Researcher: The target is the ferrous iron transporter FeoA-like domain-containing protein from Actinomycetota, and the binder is a nanobody. Both chains are numbered sequentially as shown.

Target sequence: MTVATRRTLADLPSGSAAKIITLSQEAPPDVAQRLRHLGFRVGTTVAKLRTAPLGDPAVYRLLGYETALRRHEAAYIEVSEASRAS

Starting nanobody sequence: QVQLQESGGGLVQAGGSLRLSCAASGSTSSFDYMGWYRQAPGKQREFVAISYSGGTIYAGSVKGRFTISRDNAKNTVYLQMNSLEPEDTAVYYCNVSLGLFHYWGQGTQVTVSA

Folding the sequences together gives this model.
């Protein structure tokens, strides 16, 4: 069974925000658990702030703090339609 | 082991309504979310709506026309689909999550004729 992942956090434009829908079943369990512990859970609003100078990782804001994710980690996170970050 | 039973699909004319149901069994725990995805012929599966403890999220294409609701006592999620358009024609899949696990229904066909 394939999860529809047309929009992932990795695809979010810098300066945009979206709500988390789900974590991909393809994520390794330890990665998925860590992402959940960092706050990447259903309903959390996440903004993509910027990418590092080499294009990876990217910096995201959620729950009042910032954290970096590699593109392959962010690709496990399905998100809603993007809106402009405040 | 979670099992999902979907119902409510069918054929309807444009402008009509359908209500989908999905009953989940095999777990005593509350699901993190329950929701719906759909897949039209020749297209990838796409998000429709999800219900979780903090509220609901809808795809932009269905917002204002579809309403998701949930009966936690029955572990059942509903999708009320109003003002249906031919573009809503798809197989609709129930999806639930519990912890790191995702469960999918077999799908129910919704066909909206012009």
């Amino acid at each position: 069974m394939t999860v529809a992942t047309r929009r992932t956090l990795a695809d979010l434009p810098s300066g945009s925000a979206a709500k988390i829908i789900t974590l991909s079943q393809e994520a390794p369990p330890d990665v998925a658990q860590r992402l959940r512990h960092l706050g990447f859970r259903v309903g959390t609003t996440v903004a993509k702030l910027r990418t590092a100078p080499l294009g990876d990782p990217a910096v995201y804001r959620l729950l009042g703090y910032e954290t970096a994710l590699r593109r392959h980690e962010a690709a496990y996170i399905e998100v809603s339609e993007a809106s402009r970050a405040s | 082991q979670v099992q999902l039973q979907e119902s409510g699909g069918g054929l309807v004319q444009a402008g009509g309504s359908l209500r989908l149901s999905c009953a989940a069994s095999g777990s005593t725990s509350s699901f993190d979310y329950m929701g719906w995805y759909r897949q039209a012929p020749g297209k990838q599966r796409e998000f429709v709506a999800i219900s979780y403890s903090g509220g609901t999220i809808y795809a932009g294409s269905v917002k204002g026309r579809f309403t998701i609701s949930r009966d936690n006592a029955k572990n059942t999620v509903y999708l009320q689909m109003n003002s249906l358009e031919p573009e809503d024609t798809a197989v609709y899949y129930c999806n639930v999550s519990l912890g790191l696990f995702h469960y999918w229904g077999q799908g129910t066909q919704v066909t909206v004729s012009a």

Every structure and binding outcome discussed here is a prediction computed from modelled complexes of the two chains, not a measurement.

The first mutant combines two edits: tyrosine 33 to threonine in CDR1 and isoleucine 57 to tyrosine in CDR2. How does it compare with the parent sequence?

Modeller: It is a far poorer predicted binder, so the parent sequence stays. There, the binder's Tyr33 hydrogen-bonds to the target's Thr22 and touches Val42, while Ile57 lies against Lys19. The mutant's model settles on no clear placement, so its new contacts can't be read. Threonine is smaller than tyrosine and has no ring, which may cost contact at 33, but the two edits can't be separated.

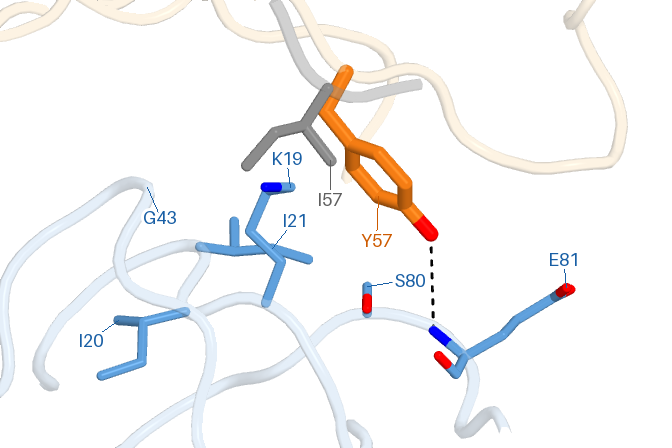
Isoleucine 57 to tyrosine in close-up, with the old side chain gray, the new one orange and the target's Lys19, Ile20, Ile21, Gly43, Ser80 and Glu81 blue. Dashes in these pictures mark polar contacts in a single prediction; the text goes by what most predictions agree on, which may be fewer bonds.

Researcher: Next come serine 29 to glycine in CDR1 and leucine 100 to isoleucine in CDR3. What happens?

Modeller: Predicted affinity rises plainly, and both edits are carried forward. Residue 29 has no steady target contact before or after. Leu100 touches the target's Pro29 and Ala32; Ile100 keeps only Ala32 in this model. That is a shorter contact list, so the contacts don't explain the gain, and neither edit can claim it alone.

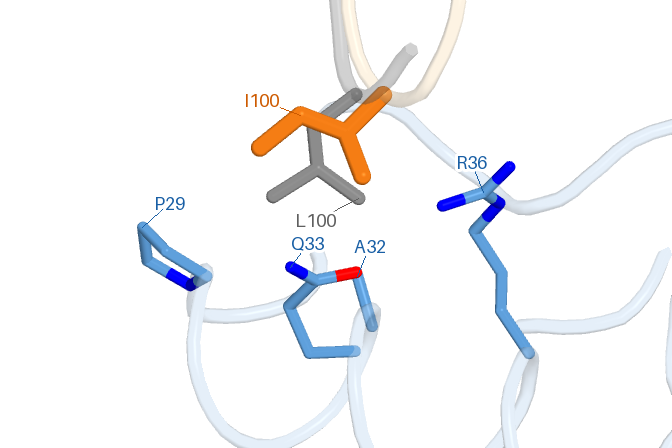
Leucine 100 to isoleucine, shown with the target's Pro29, Ala32, Gln33 and Arg36.

Researcher: With Gly29 and Ile100 now in the parent sequence, consider tyrosine 52 to tryptophan in CDR2. Does a larger aromatic ring suit this spot?

Modeller: Not by the score: the mutant is greatly inferior, and the edit is dropped. Tyr52 rests on the target's Val42 and Gly43. With Trp52 the model gives no dependable placement. Tryptophan is bulkier, so a plausible inference is that there is too little room for it here.

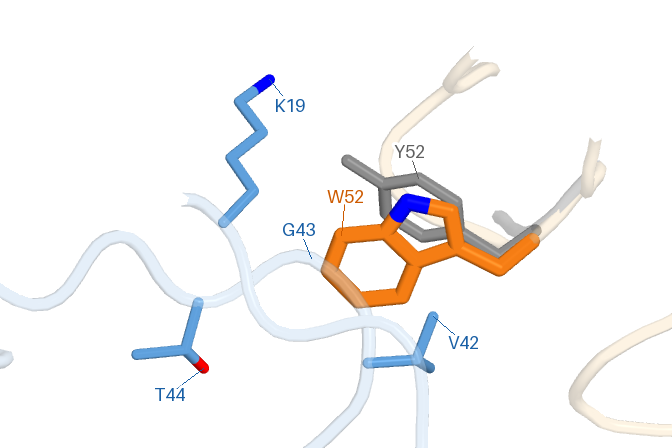
Tyrosine 52 to tryptophan, laid onto the earlier design's pose beside the target's Lys19, Val42, Gly43 and Thr44.

Researcher: What about isoleucine 50 to leucine, also in CDR2? Both side chains are greasy and equal in size.

Modeller: Even so, predicted affinity falls sharply, and Ile50 stays. In the parent sequence it sits against the target's Ile21, a contact between two nonpolar side chains. The leucine mutant has no settled pose to compare. Since polarity and size are matched, the different branching may matter, though the model doesn't show how.

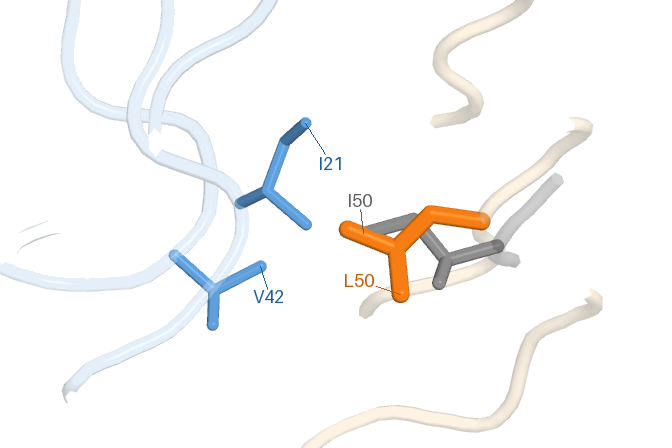
Isoleucine 50 to leucine, with the target's Ile21 and Val42.

Researcher: The following mutant returns glycine 29 to serine and changes histidine 102 to asparagine in CDR3. How does the pair fare?

Modeller: It is a much poorer predicted binder, and the parent sequence is kept. Residue 29 again has no steady target contact. His102 touches the target's Thr22 and Gln25, and its side chain hydrogen-bonds to the backbone of Leu23. Asn102 keeps that bond, adds one to Thr22, and makes another to Gln25 through its own backbone. Meanwhile, the binder's Trp104 loses its hydrogen bond to Gln25. That loss may contribute, but the added bonds evidently don't make up for the whole change, and the edits came together.

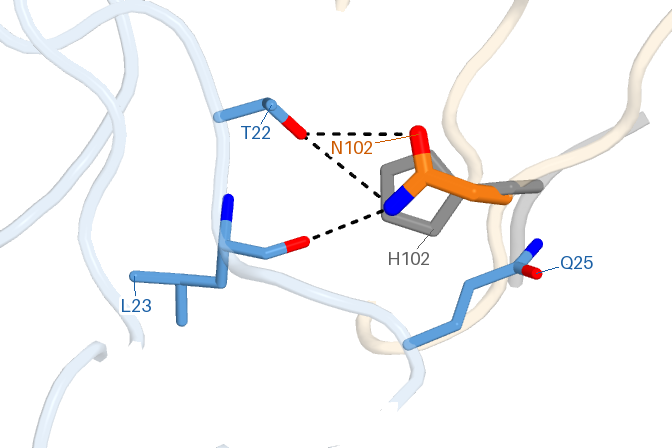
Histidine 102 to asparagine, drawn with the target's Thr22, Leu23 and Gln25.

Researcher: Back to position 52: tyrosine 52 to histidine. Is a smaller, more polar ring acceptable?

Modeller: The prediction says no, by a wide margin, so Tyr52 remains. Its contacts with the target's Val42 and Gly43 have no reliable counterpart in the mutant, whose placement is uncertain. Histidine's smaller, more polar ring probably covers this patch less well.

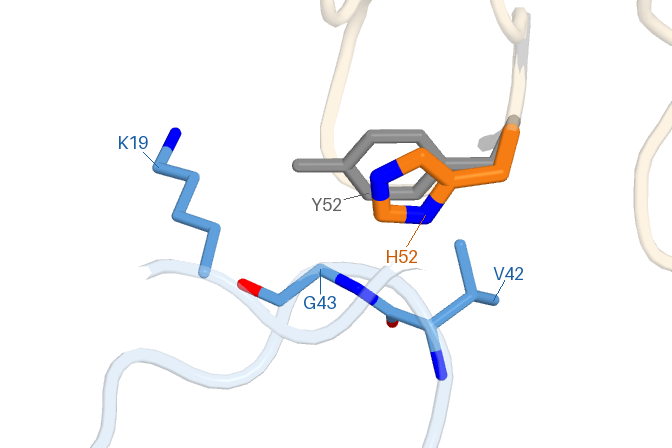
Tyrosine 52 to histidine on the earlier design's pose, with the target's Lys19, Val42 and Gly43.

Researcher: Now two edits together: isoleucine 57 to glutamate and histidine 102 to threonine. Glutamate would bring a negative charge towards the target's Lys19. Does that help?

Modeller: The mutant is far inferior by the score, and neither edit is adopted. Ile57 offers Lys19 a nonpolar surface; His102 reaches Thr22, Gln25 and the backbone of Leu23. No confident arrangement replaces these contacts, so the hoped-for charge pairing isn't seen. Threonine's shorter side chain may also reach less far at 102, but the pair leaves the cause open.

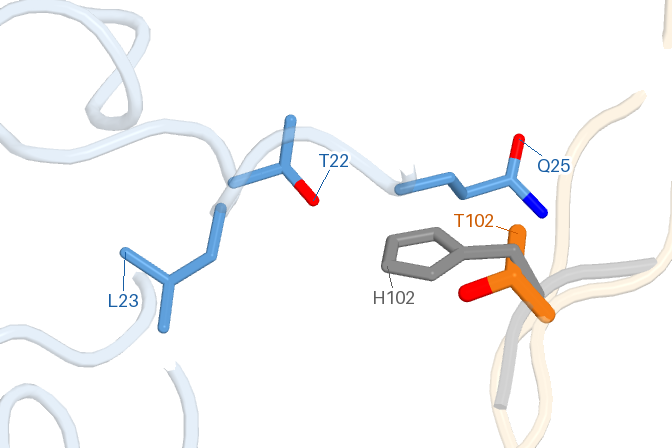
Histidine 102 to threonine, overlaid on the earlier design's pose near the target's Thr22, Leu23 and Gln25.

Researcher: Isoleucine 57 to leucine keeps that position nonpolar. What is its effect alone?

Modeller: This one is a poorer predicted binder, though the drop is less severe than a collapse. The parent sequence keeps Ile57. Leu57 still touches the target's Lys19 and also gains Ile21, so the contact list grows while the prediction worsens. The contacts don't explain that result.

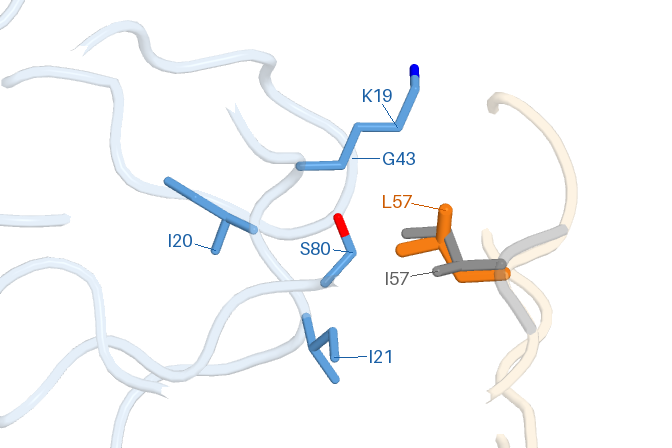
Isoleucine 57 to leucine, with the target's Lys19, Ile20, Ile21, Gly43 and Ser80.

Researcher: Next, tyrosine 33 to arginine is paired with isoleucine 50 to leucine. What do they do together?

Modeller: Predicted affinity falls heavily, and both edits are left behind. Tyr33 bonds to the target's Thr22 and touches Val42, while Ile50 meets Ile21; the mutant offers no trustworthy contacts in exchange. Leucine 50 already fares badly alone, so this result says little about arginine itself.

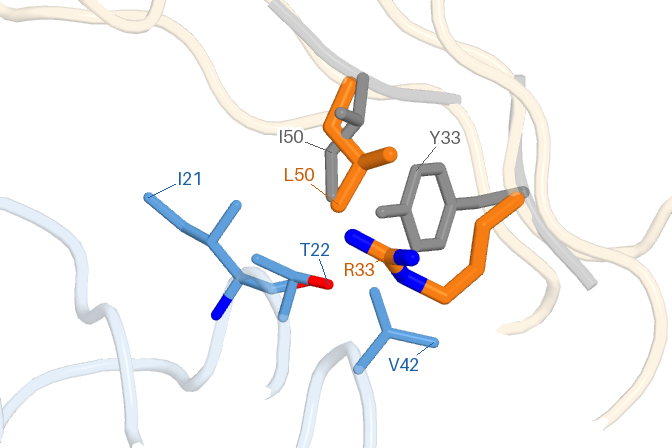
Tyrosine 33 to arginine and isoleucine 50 to leucine, laid onto the earlier design's pose by the target's Ile21, Thr22 and Val42.

Researcher: Consider tyrosine 52 to valine with glycine 99 to aspartate in CDR3. Gly99 lies near the target's Arg36, so could the acid help?

Modeller: No benefit appears: the mutant is a far poorer predicted binder, and the parent sequence stands. Tyr52 covers the target's Val42 and Gly43, while Gly99 only grazes Arg36. The mutant's pose is too uncertain to show an Asp99 contact. Valine has no aromatic ring and is much smaller than tyrosine, a likely handicap, but aspartate's share is unknown.

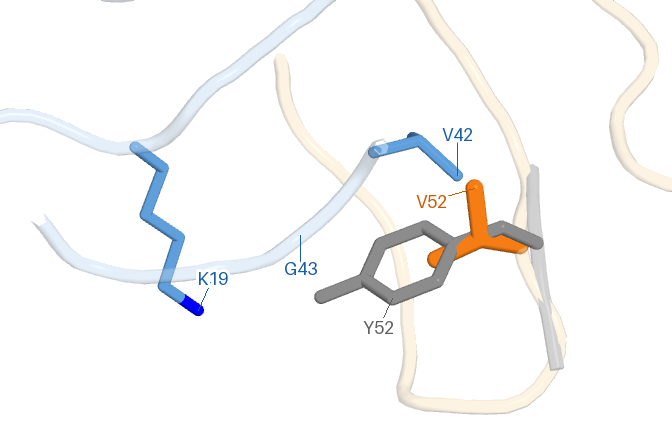
Tyrosine 52 to valine, placed on the earlier design's pose with the target's Lys19, Val42 and Gly43.

Researcher: Then come tyrosine 33 to histidine and histidine 102 to phenylalanine. Can the ring at 102 be purely nonpolar?

Modeller: In this combination, the score drops far below that of the parent sequence, which is retained. Phenylalanine can't form the side-chain hydrogen bond that His102 makes to the backbone of the target's Leu23, a plausible cost. Yet Tyr33, with its bond to Thr22, has changed too, and the unsettled model can't divide the blame.

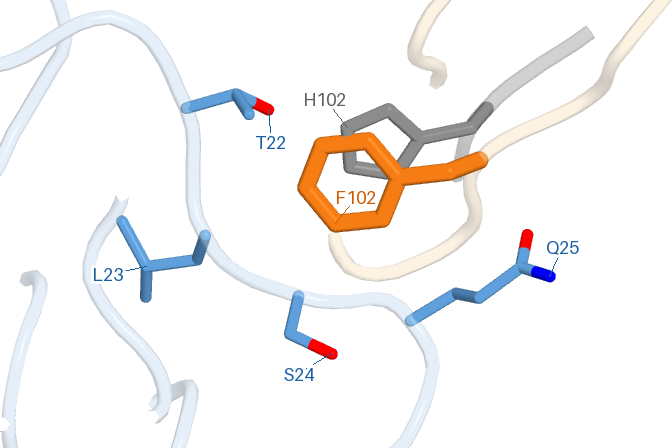
Histidine 102 to phenylalanine, with the target's Thr22, Leu23, Ser24 and Gln25.

Researcher: Tyrosine 52 to methionine would give a long, flexible, nonpolar side chain. Is that enough?

Modeller: It isn't, according to the prediction: this is a much poorer binder, and Tyr52 is kept. The model finds no convincing replacement for its contacts with the target's Val42 and Gly43. Methionine is nonpolar but lacks an aromatic ring, so greasiness alone may not suffice.

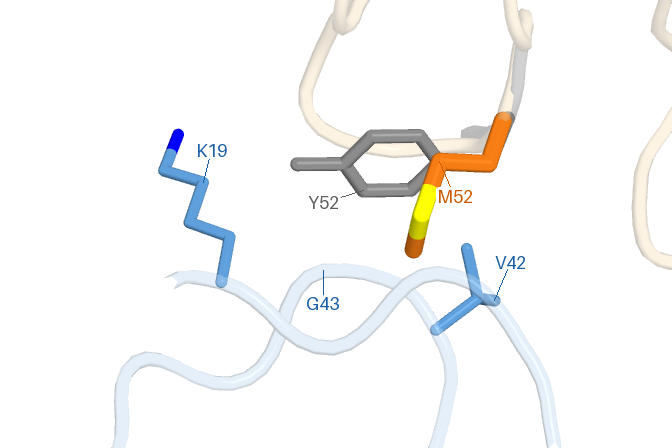
Tyrosine 52 to methionine, overlaid on the earlier design's pose near the target's Lys19, Val42 and Gly43.

Researcher: And tyrosine 52 to glutamine, which is polar and has no ring?

Modeller: Predicted affinity again falls by a large amount, so the edit isn't kept. Glutamine's placement against the target's Val42 and Gly43 can't be pinned down. It lacks tyrosine's broad aromatic face, probably a poor exchange beside nonpolar Val42.

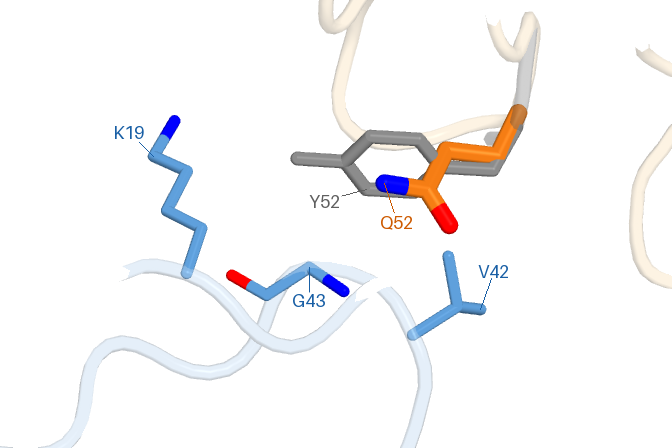
Tyrosine 52 to glutamine on the earlier design's pose, with the target's Lys19, Val42 and Gly43.

Researcher: Glycine 99 to arginine is tried alone. What does a long, positive side chain do near the target's Arg36?

Modeller: It makes a far inferior mutant by the score, and Gly99 stays. Glycine makes only a marginal contact with Arg36. The mutant yields no secure pose, but arginine adds both bulk and a positive charge beside another positive charge, so crowding or repulsion is a reasonable inference.

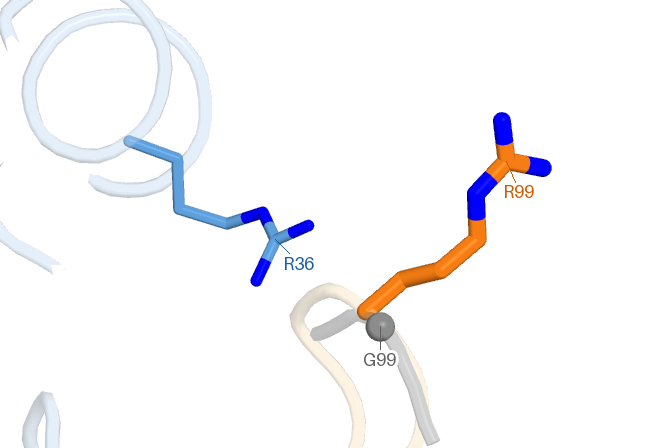
Glycine 99 to arginine, shown beside the target's Arg36.

Researcher: Histidine 102 to lysine also adds a long, positive side chain, this time near the target's Gln25. How does it do?

Modeller: It is a plainly better predicted binder, and Lys102 joins the parent sequence. Its side chain preserves the hydrogen bond to the backbone of the target's Leu23 and still touches Gln25, while the contact with Thr22 disappears. Lysine's length and polarity suit the retained contacts, but they don't explain why it surpasses histidine.

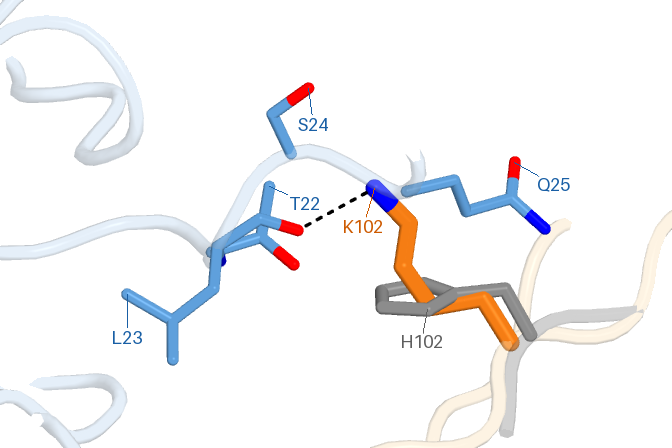
Histidine 102 to lysine, with the target's Thr22, Leu23, Ser24 and Gln25.

Researcher: With Lys102 in place, what follows from isoleucine 57 to threonine?

Modeller: A large fall in predicted affinity follows, and Ile57 is retained. It lies along the target's Lys19; Thr57 has no clearly modelled contact. Threonine is smaller and more polar, so it may supply too little nonpolar surface.

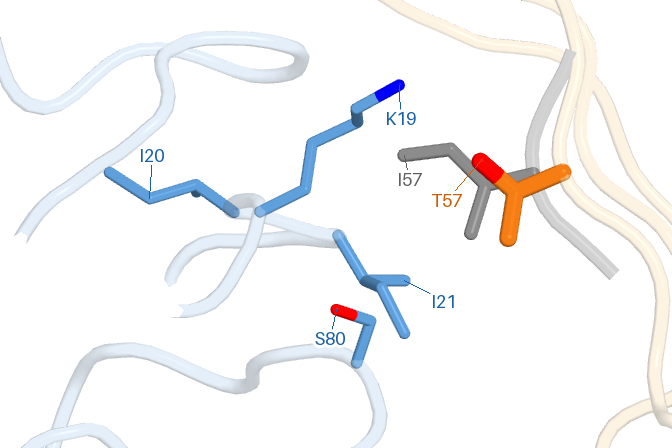
Isoleucine 57 to threonine, drawn with the target's Lys19, Ile20, Ile21 and Ser80.

Researcher: Two neighbouring CDR1 residues change next: aspartate 32 to tyrosine and tyrosine 33 to phenylalanine. Does the binder hold its position?

Modeller: It doesn't, and the mutant is a far poorer predicted binder than the parent sequence, which remains. Asp32 normally forms a salt bridge with the target's Arg36. In the new pose, Tyr32 instead meets Arg50 and Val59 and hydrogen-bonds to Glu66, while Phe33 touches Arg50, Thr51, Ala52 and Val59. Losing Asp32's negative charge removes the Arg36 salt bridge and may favour the shift, but Tyr33 changed as well.

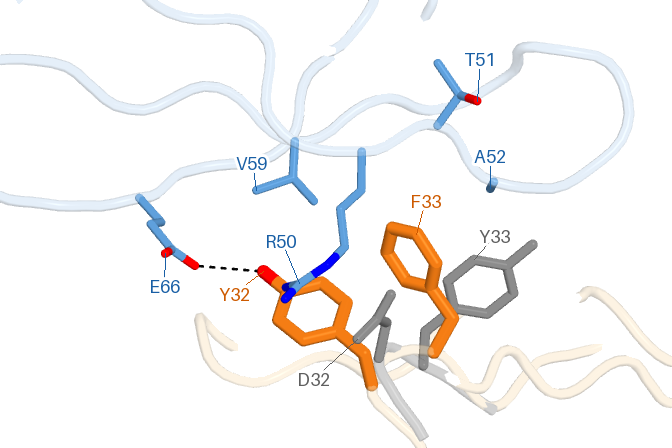
Aspartate 32 to tyrosine and tyrosine 33 to phenylalanine, with the old binder laid onto the new pose and the target's Arg50, Thr51, Ala52, Val59 and Glu66 drawn.

Researcher: Finally for these two positions, tyrosine 33 to serine is combined with tyrosine 52 to phenylalanine. What changes?

Modeller: Predicted affinity is essentially unchanged, so the parent sequence is kept. Phe52 retains contact with the target's Val42 and Gly43, consistent with the ring mattering more than the hydroxyl. Ser33 merely grazes Val42 and loses the bond to Thr22. Elsewhere, the binder's Ile50 gains Val42 and Lys102 gains a hydrogen bond to Thr22, which may compensate.

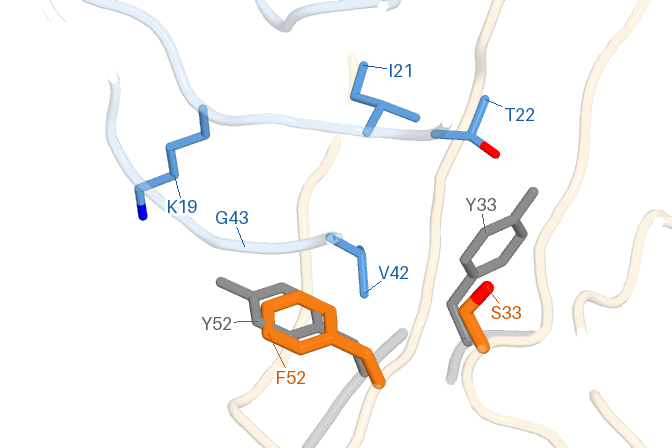
Tyrosine 33 to serine and tyrosine 52 to phenylalanine, with the target's Lys19, Ile21, Thr22, Val42 and Gly43.

Researcher: Which sequence is best overall, then?

Modeller: The best is the parent sequence carrying Gly29, Ile100 and Lys102. It is a far better predicted binder than the starting sequence, with moderate confidence in its modelled interface.

Final nanobody sequence: QVQLQESGGGLVQAGGSLRLSCAASGSTGSFDYMGWYRQAPGKQREFVAISYSGGTIYAGSVKGRFTISRDNAKNTVYLQMNSLEPEDTAVYYCNVSLGIFKYWGQGTQVTVSA

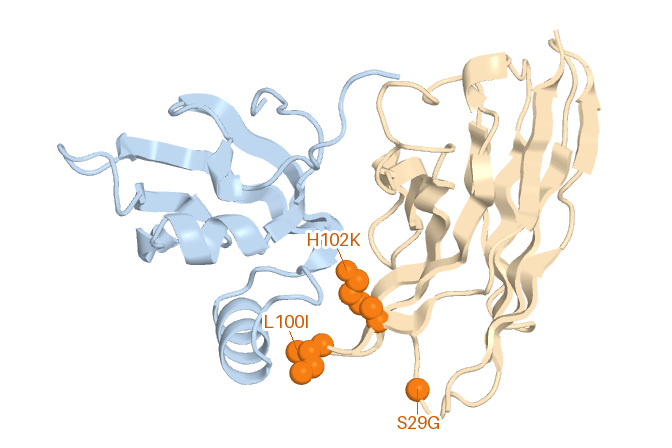
The whole final complex, with the target pale blue, the binder pale orange and the side chains that differ from the start as orange spheres.

Researcher: What does this target want from a binder?

Modeller: The predictions favor an aromatic ring of about tyrosine's size at 52, over the target's Val42 and Gly43. Tryptophan, histidine, methionine and glutamine all fail there alone; phenylalanine is tolerated alongside Ser33. They also favor isoleucine at 50 against Ile21 and at 57 along Lys19, where even leucine scores worse.

At 102, they favor lysine, which can bond to the backbone of Leu23 and touch Gln25. Asparagine, threonine and phenylalanine fail there only in paired edits, so their individual effects remain open. Glycine is the safer choice at 99: arginine fails alone, while aspartate was tested only with a harmful change at 52.

Keeping Asp32 preserves the modelled salt bridge with Arg36, though its loss was never tested alone. Tyr33 contacts Thr22 and Val42, but serine's neutral result with Phe52 suggests it isn't indispensable. Ile100 meets Pro29, Ala32 and Gln33 in the final model; its benefit can't be separated from Gly29's. The contact list alone is a poor guide: some edits gain contacts and still score worse.